Substitutions in a nanobody against a DUF86 domain-containing protein

The target is a DUF86 domain-containing protein: MSRSTPELLSEALVHLELASSYAGVDDLDQLVIDAICMRLSAGIEVLARLDPNARSRLFGGNWQFMWGMRNRIAHGYLMVDSDIVQQTIETDLPDIVRAVKRELSGV

The starting nanobody, numbered sequentially along its chain: QLQLVESGGGLVQAGGSLRLSCTASGSTSVMGWFRQGPGKEREFVASIIWSSGNTYYVDSVKGRFTISRDNAKNTLYLQMNSLKSEDTAVYYCAAAGGIFPSSFNHWGKGTRVTVSS

In silico complex, binder last:
Amino acid sequence: MSRSTPELLSEALVHLELASSYAGVDDLDQLVIDAICMRLSAGIEVLARLDPNARSRLFGGNWQFMWGMRNRIAHGYLMVDSDIVQQTIETDLPDIVRAVKRELSGV
Amino acid sequence: QLQLVESGGGLVQAGGSLRLSCTASGSTSVMGWFRQGPGKEREFVASIIWSSGNTYYVDSVKGRFTISRDNAKNTLYLQMNSLKSEDTAVYYCAAAGGIFPSSFNHWGKGTRVTVSS
């Protein structure tokens, strides 16, 4: 059978918090941006395995954008736009992490 | 107190073009366009990061719509080409600190676009 919701959420959180941690370095050069993108992609892929109703409850319309970012990374964009990555890390990622942590604390 | 004022909506035949404008009363990090068709939820159309000019589009409008900005006039544009009846909606200008739809927290009153067949 599939992995439980708490297991999926915990696994996703590991990747997402690493992405946030990598963004804390002094110099966000392309190597660091690529590492962040890898962790974002991995975390979003784990979240994609959630039951669709759970995913909709947690992320709503944001899911389309999360999945869109994962697809951009996975389909080999040679130059992932660092502005989009930075904006995502600064503003949007904290909301994702908060939603995941809230759901974990309620299960 | 960011104020967003849209203009340029109207009636247009399928295959036609229309350009929407939105004047902002202050600065913001991200601006974008959303639309709400009859009986539908409001949906994201396009956005632009104000400082860099980098853009994002929903797939259904890629190649047909172009978002752009004029920094000097503090004005956002949406050029809509090859319009389809499915594009009929009230179009809203919006502003945000992030790129996810949930980040958009300032909204204009909207401008109506009707595409006739």

Every structure and outcome here is a computer prediction, with nothing measured in the lab.

The first variant changes binder serine 29 to phenylalanine, asparagine 54 to tyrosine and glycine 97 to tyrosine. It is predicted to bind far more avidly than the starting nanobody, which has no reliable placement on the target. Phe29 now rests on target Gln87, Tyr54 lies against target Gly68 and Arg72, and Tyr97 makes a backbone hydrogen bond to target Thr91. The rings plausibly supply packing surface that the small residues lacked, though none can be credited alone. This variant becomes the parent, the design on which further substitutions are made.

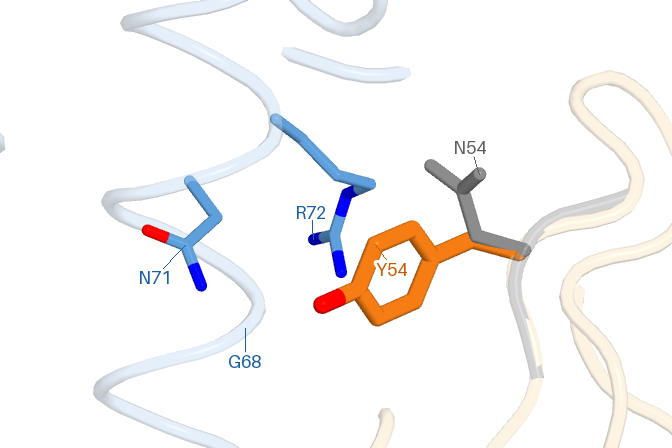
Asparagine 54 to tyrosine near target Gly68 and Arg72, with the old binder overlaid on the new pose (old side chain gray, new orange, target blue). Dashes in these pictures mark polar contacts in a single prediction; a bond that most other predictions lack is treated as absent in the text.

Changing isoleucine 99, phenylalanine 100 and proline 101 each to leucine is predicted to render the binder less potent. Leu100 and Leu101 add backbone hydrogen bonds to target Asp92 and Asn62, respectively. However, positions 99 and 100 both leave target Phe65, and binder Tyr56 and Tyr57 lose hydrogen bonds to target Phe65 and Gln64. These losses may outweigh the gains, and the parent stays.

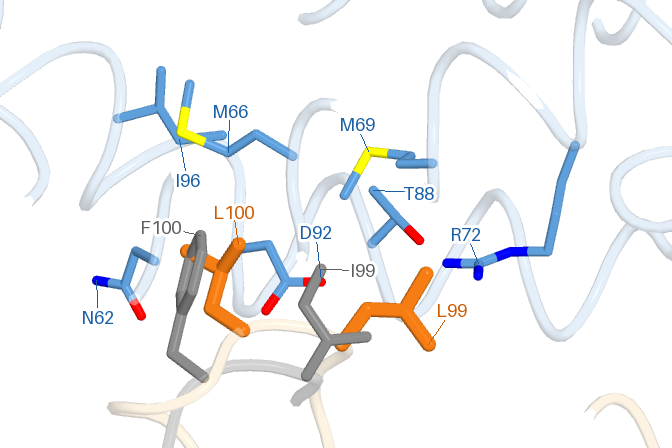
Isoleucine 99 and phenylalanine 100 to leucine, near target Met69 and Asp92.

The next variant combines the same three leucines with phenylalanine 104 to tyrosine, and its computed binding is tighter than the parent's. Tyr104 meets target Phe65, where Phe104 had no lasting contact. Leu100 covers target Asn62, Phe65, Met66, Met69, Asp92 and Ile96, a largely nonpolar patch suited to leucine, and binder Phe34 also reaches target Phe65. Only Tyr104 separates this variant from the previous one, so it makes the difference in this setting, perhaps by helping to seat the loop. All four substitutions carry forward.

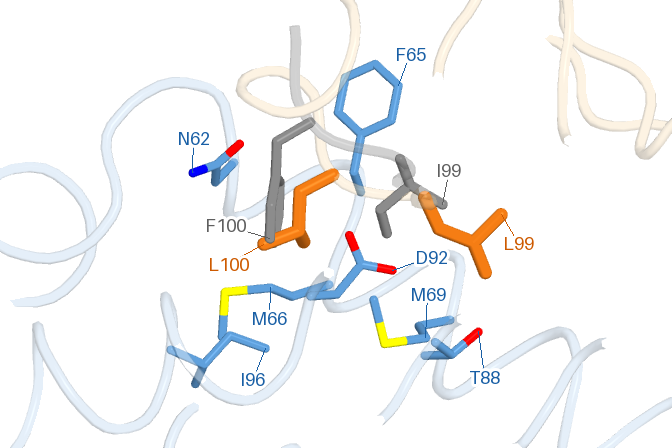
Isoleucine 99 and phenylalanine 100 to leucine, near target Phe65, Met66 and Met69.

Substituting tyrosine 54 to valine, threonine 55 to glutamate and alanine 96 to glycine improves predicted affinity. Position 54 moves from target Arg72 to Ile84, a natural hydrophobic partner for valine. Positions 55 and 96 have no persistent contact before or after, and binder Tyr104 eases away from target Phe65. The contacts do not fully explain the gain. This variant becomes the parent.

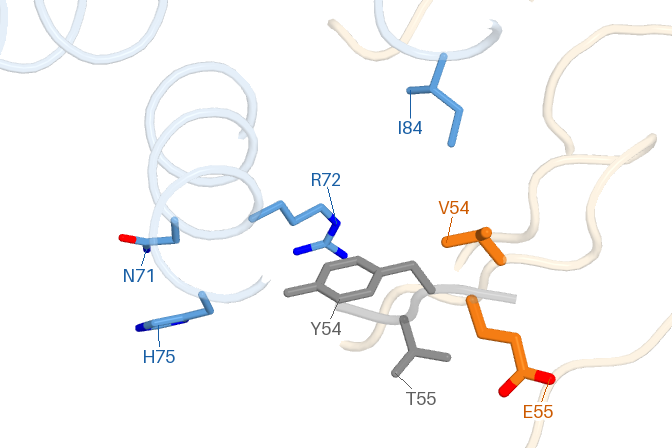
Tyrosine 54 to valine and threonine 55 to glutamate, with target Arg72 and Ile84.

Versus this parent, a variant with phenylalanine 29 to serine, glutamate 55 to threonine, serine 102 to glycine and tyrosine 104 to phenylalanine is predicted to be much the weaker binder. It cannot be placed reliably. Removing the ring that lay on target Ile84 and Gln87 may contribute, as may losing the Ser102 hydroxyl that bonded to target Asn62. The parent is kept.

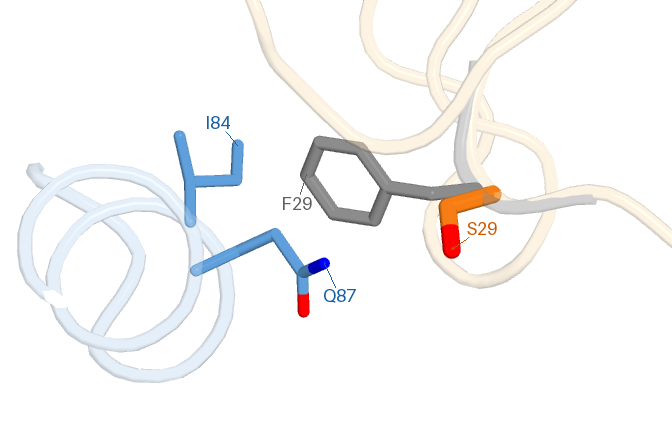
Phenylalanine 29 to serine, overlaid on the parent's pose beside target Ile84 and Gln87.

Together, phenylalanine 29 to tryptophan, tyrosine 56 to arginine and tyrosine 104 to arginine sharply lower predicted affinity. No dependable complex emerges, and the substitutions are dropped. Tyr56 lay against target Arg72, so arginine there could bring like charges together, while tryptophan may be too bulky for the site of Phe29.

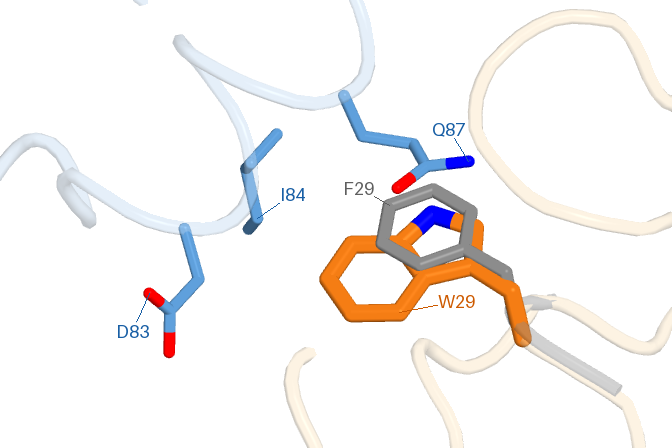
Phenylalanine 29 to tryptophan, overlaid on the parent's pose beside target Asp83, Ile84 and Gln87.

The variant with phenylalanine 29 to isoleucine, glutamate 55 to isoleucine and tyrosine 104 to phenylalanine is expected to bind far less avidly. Ile29 keeps target Ile84 but misses Gln87, and binder Val54 loses target Ile84. Phe104 does lie against target Phe65, so that contact alone seems insufficient to explain the earlier benefit of tyrosine. These modest changes hardly account for so large a drop. The parent stays.

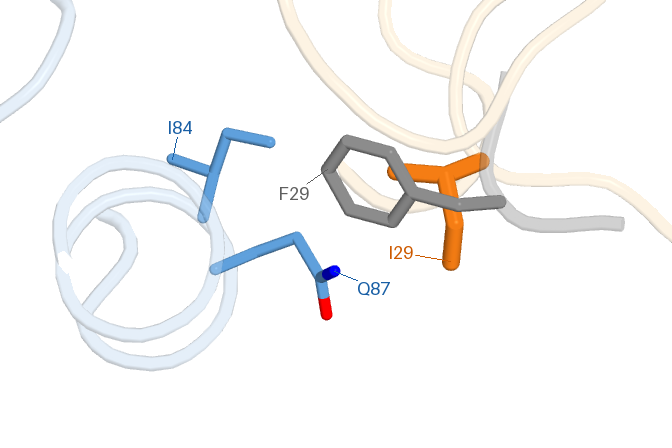
Phenylalanine 29 to isoleucine, beside target Ile84 and Gln87.

Changing phenylalanine 29 to leucine, tyrosine 97 to asparagine, leucine 99 to phenylalanine and serine 102 to arginine is predicted to make the binder much less potent. Leu29 retains the old contacts, Phe99 adds target Met69, Arg72, Leu78 and Ile84, and Arg102 forms a salt bridge with target Asp95. Yet position 97 loses its hydrogen bonds to target Gln87 and Thr91, position 102 loses those to target Asn62, and Leu100 slips off target Phe65 and Met69. The new contacts apparently cannot replace these, and the variant is set aside.

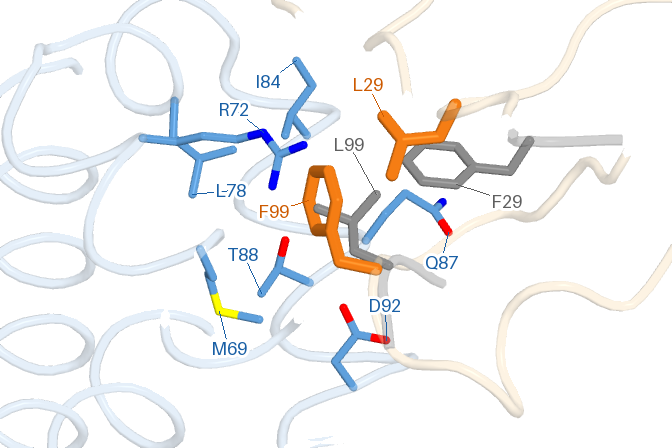
Leucine 99 to phenylalanine and phenylalanine 29 to leucine, with target Met69, Leu78, Ile84 and Gln87.

With phenylalanine 29 to aspartate, tyrosine 97 to serine and leucine 100 to asparagine, modelled binding is far looser, and no clear binding mode remains. Asparagine is close to leucine in size, but burying its amide among target Phe65, Met66 and Met69 would probably be costly. Aspartate likewise puts a charge where a ring met target Ile84. None of the three is kept.

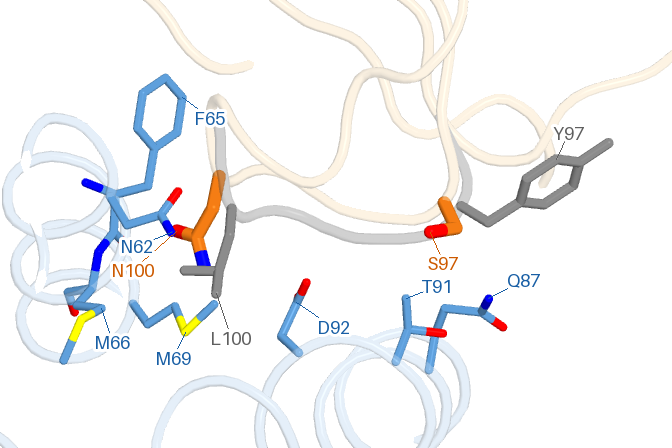
Leucine 100 to asparagine and tyrosine 97 to serine, overlaid on the parent's pose near target Phe65, Met66 and Thr91.

Substituting valine 54 to tryptophan, leucine 99 to proline and serine 103 to aspartate greatly weakens predicted affinity and leaves the binder's position uncertain. In the parent, which is retained, Ser103 and the Leu99 backbone both hydrogen bond to target Asp92. Proline has no backbone NH to donate, and aspartate would tend to repel that carboxylate.

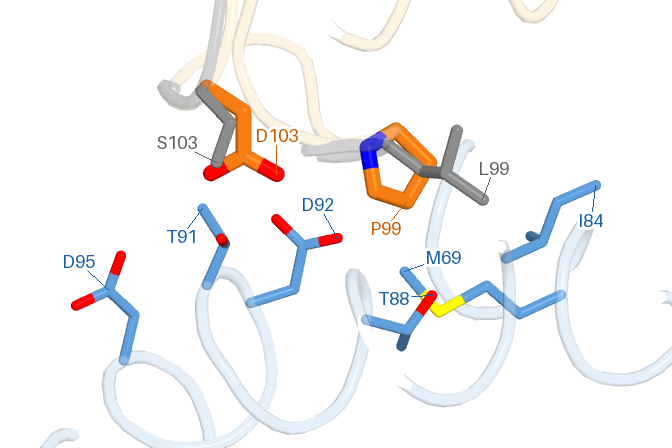
Leucine 99 to proline and serine 103 to aspartate, overlaid on the parent's pose near target Asp92 and Asp95.

Against the parent, a variant restoring phenylalanine 29 to serine, leucine 100 to phenylalanine and leucine 101 to proline is computed to be the weaker binder. The nanobody shifts, and Ser29 holds neither target Ile84 nor Gln87. Phe100 still occupies the nonpolar patch, trading target Met69 for Thr88, while Pro101 lacks the backbone bond to target Asn62. The lost packing and bond may explain the decline, and the parent stands.

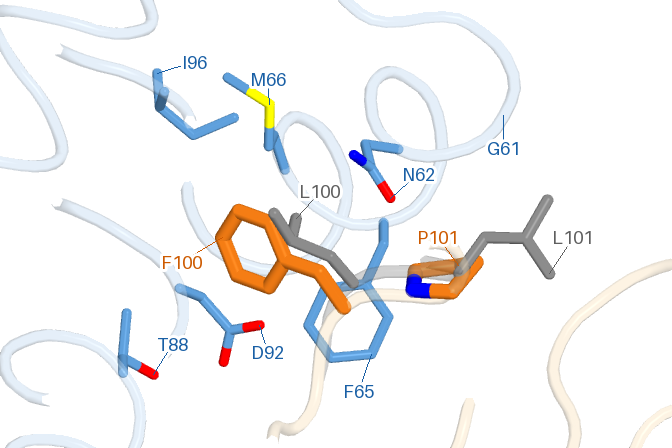
Leucine 100 to phenylalanine and leucine 101 to proline, with target Asn62, Phe65 and Asp92.

The combination of tyrosine 56 to glutamate, leucine 99 to proline and serine 102 to arginine lowers expected affinity steeply. Although the new charges might seem to complement target Arg72 and Asp95, no credible complex forms. Disrupting the hydrogen bonds from position 99 to target Asp92 and from 102 to target Asn62 is a plausible cause. The parent is unchanged.

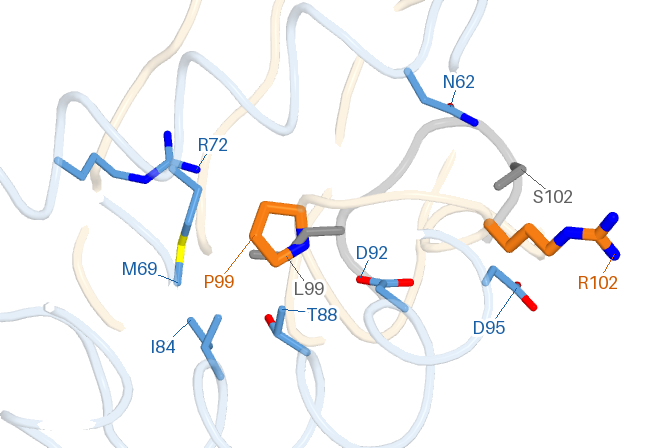
Leucine 99 to proline and serine 102 to arginine, with target Asn62, Asp92 and Asp95.

A variant carrying serine 52 to glycine, glutamate 55 to leucine, tyrosine 97 to leucine and leucine 100 to threonine is predicted to bind far less avidly. It finds no settled position and is discarded. Ser52 only grazed the target and Glu55 made no stable contact, so suspicion falls on the other two. Threonine is probably too short and polar to replace Leu100.

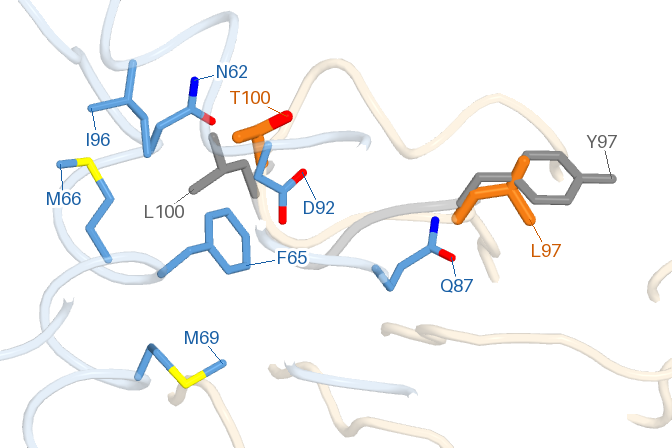
Leucine 100 to threonine and tyrosine 97 to leucine, with target Phe65, Met66 and Gln87.

Changing glycine 98 to isoleucine, leucine 99 to aspartate and leucine 100 to tryptophan renders the binder far less potent in the prediction, with no trustworthy placement. Gly98 skims target Thr91 and Asp92, where a branched side chain may not fit. Asp99 would bring negative charge near target Asp92, and Trp100 may overfill the nonpolar patch. The parent remains.

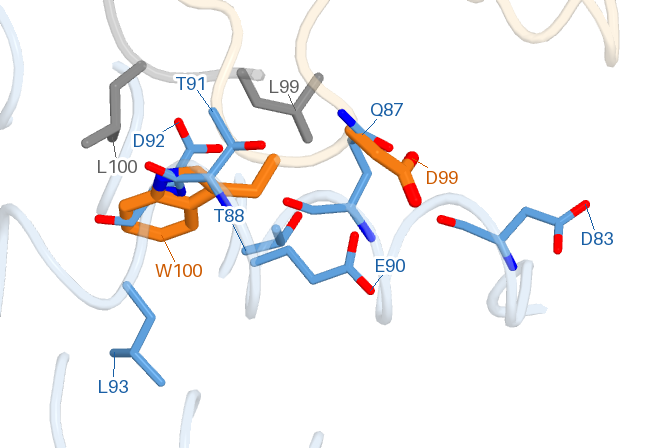
Leucine 100 to tryptophan and leucine 99 to aspartate, overlaid on the parent's pose near target Thr88, Thr91 and Asp92.

With phenylalanine 29 to tyrosine, glycine 98 to tyrosine, leucine 99 to isoleucine and leucine 101 to threonine, computed binding is much looser and the arrangement is unresolved. An earlier parent accommodated Ile99, so likelier causes include crowding at position 98 and losing the fit of Leu101 against target Gly61, Asn62 and Phe65. Nothing carries forward.

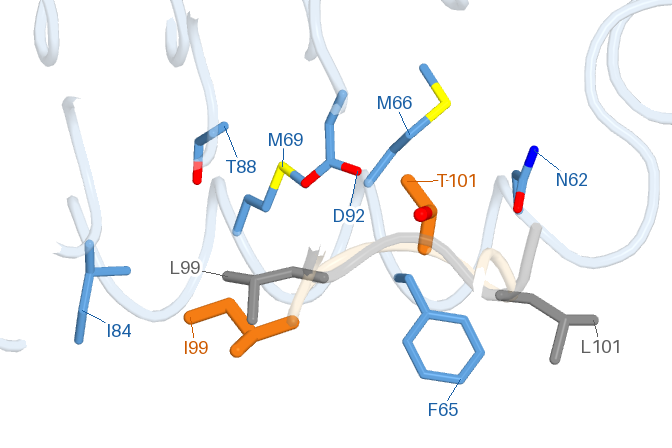
Leucine 99 to isoleucine and leucine 101 to threonine, overlaid on the parent's pose near target Asn62, Phe65 and Asp92.

Substituting valine 54 to serine, leucine 101 to aspartate and serine 102 to glycine severely weakens modelled affinity, leaving no well-defined complex. The hydrophobic partners of target Ile84 and Phe65 at these positions become polar, and the side-chain bond to target Asn62 is no longer possible. Any of these could matter, and the parent is kept.

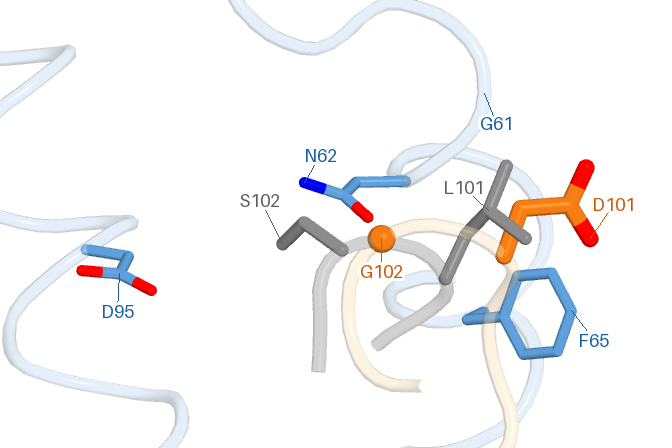
Leucine 101 to aspartate and serine 102 to glycine, overlaid on the parent's pose near target Asn62 and Phe65.

Compared with the parent, a variant changing leucine 100, leucine 101 and serine 103 each to tyrosine is predicted to be a far weaker binder. It has no convincing placement and is dropped. Three large rings probably crowd a loop that sits close enough to target Asn62 and Asp92 to bond through its backbone.

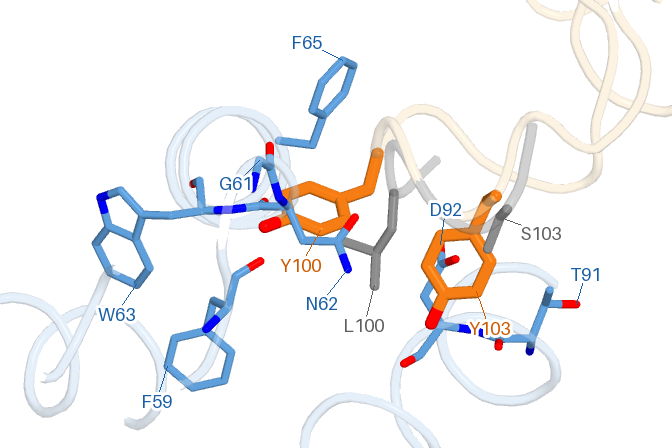
Leucine 100 and serine 103 to tyrosine, overlaid on the parent's pose near target Asn62, Phe65 and Asp92.

Together, phenylalanine 29 to serine, valine 54 to tyrosine, tyrosine 97 to glycine and leucine 101 to proline greatly lower predicted affinity. Ser29 only brushes target Gln87, Pro101 loses the backbone bond to target Asn62, and binder Phe34 and Leu100 lose target Phe65 and Met69, respectively. Tyr54 still meets target Ile84, and Gly97 keeps the backbone bonds, so the contacts do not reveal what the Tyr97 ring contributes. The parent stays.

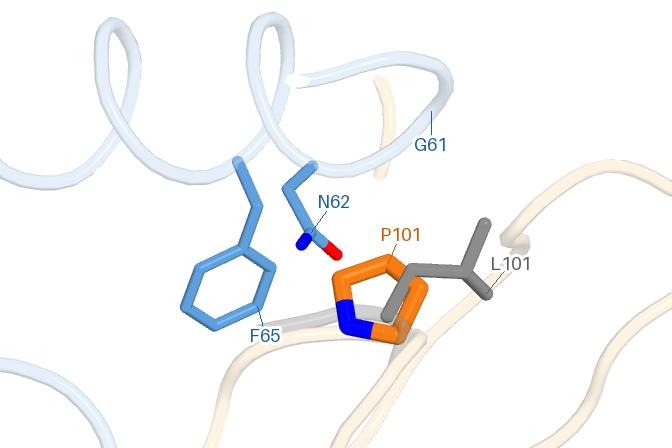
Leucine 101 to proline, beside target Gly61, Asn62 and Phe65.

The best design overall is the fourth variant, predicted to bind far more tightly than the start. It carries Phe29, Val54, Glu55, Gly96, Tyr97, Leu99, Leu100, Leu101 and Tyr104.

Its sequence is: QLQLVESGGGLVQAGGSLRLSCTASGSTFVMGWFRQGPGKEREFVASIIWSSGVEYYVDSVKGRFTISRDNAKNTLYLQMNSLKSEDTAVYYCAAGYGLLLSSYNHWGKGTRVTVSS

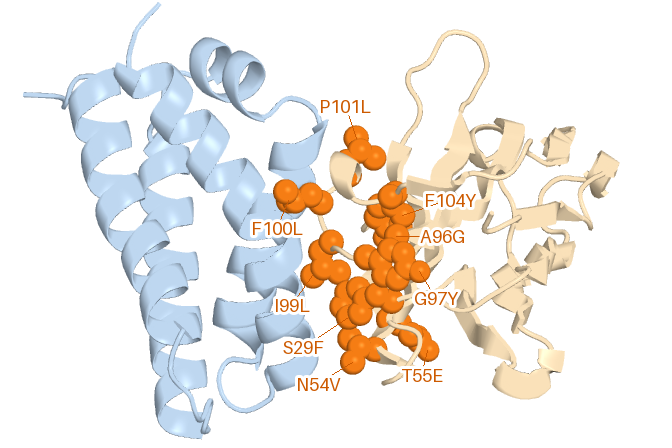
The final complex, with the target pale blue, the binder pale orange and side chains that differ from the start as orange spheres.

The predictions favor an interface carried by binder residues 97 to 103, though the substitutions came in groups and most single-position preferences are inferred. Medium-sized hydrophobic side chains suit its center, with Leu100 on target Phe65, Met66, Met69 and Ile96, and Leu101 on target Gly61, Asn62 and Phe65. Around them, the loop's backbone bonds to target Asn62, Gln87, Thr91 and Asp92, and the small hydroxyl side chains of Ser102 and Ser103 add bonds to target Asn62 and Asp92. Tyrosine is favored over phenylalanine at 104 alongside the leucines.

Beyond that loop, the favored design has Phe29 on target Ile84 and Gln87, aliphatic Ile49 and Val54 on target Ile84, aromatic Phe34 and Phe44 on target Phe65, and Tyr56 on target Arg72. The predictions disfavor variants that replace Phe29 or Tyr97, put proline at 99 or 101, place small polar or charged residues at 100 or 101, add bulk at 98 or 103, or bring acidic side chains near target Asp92.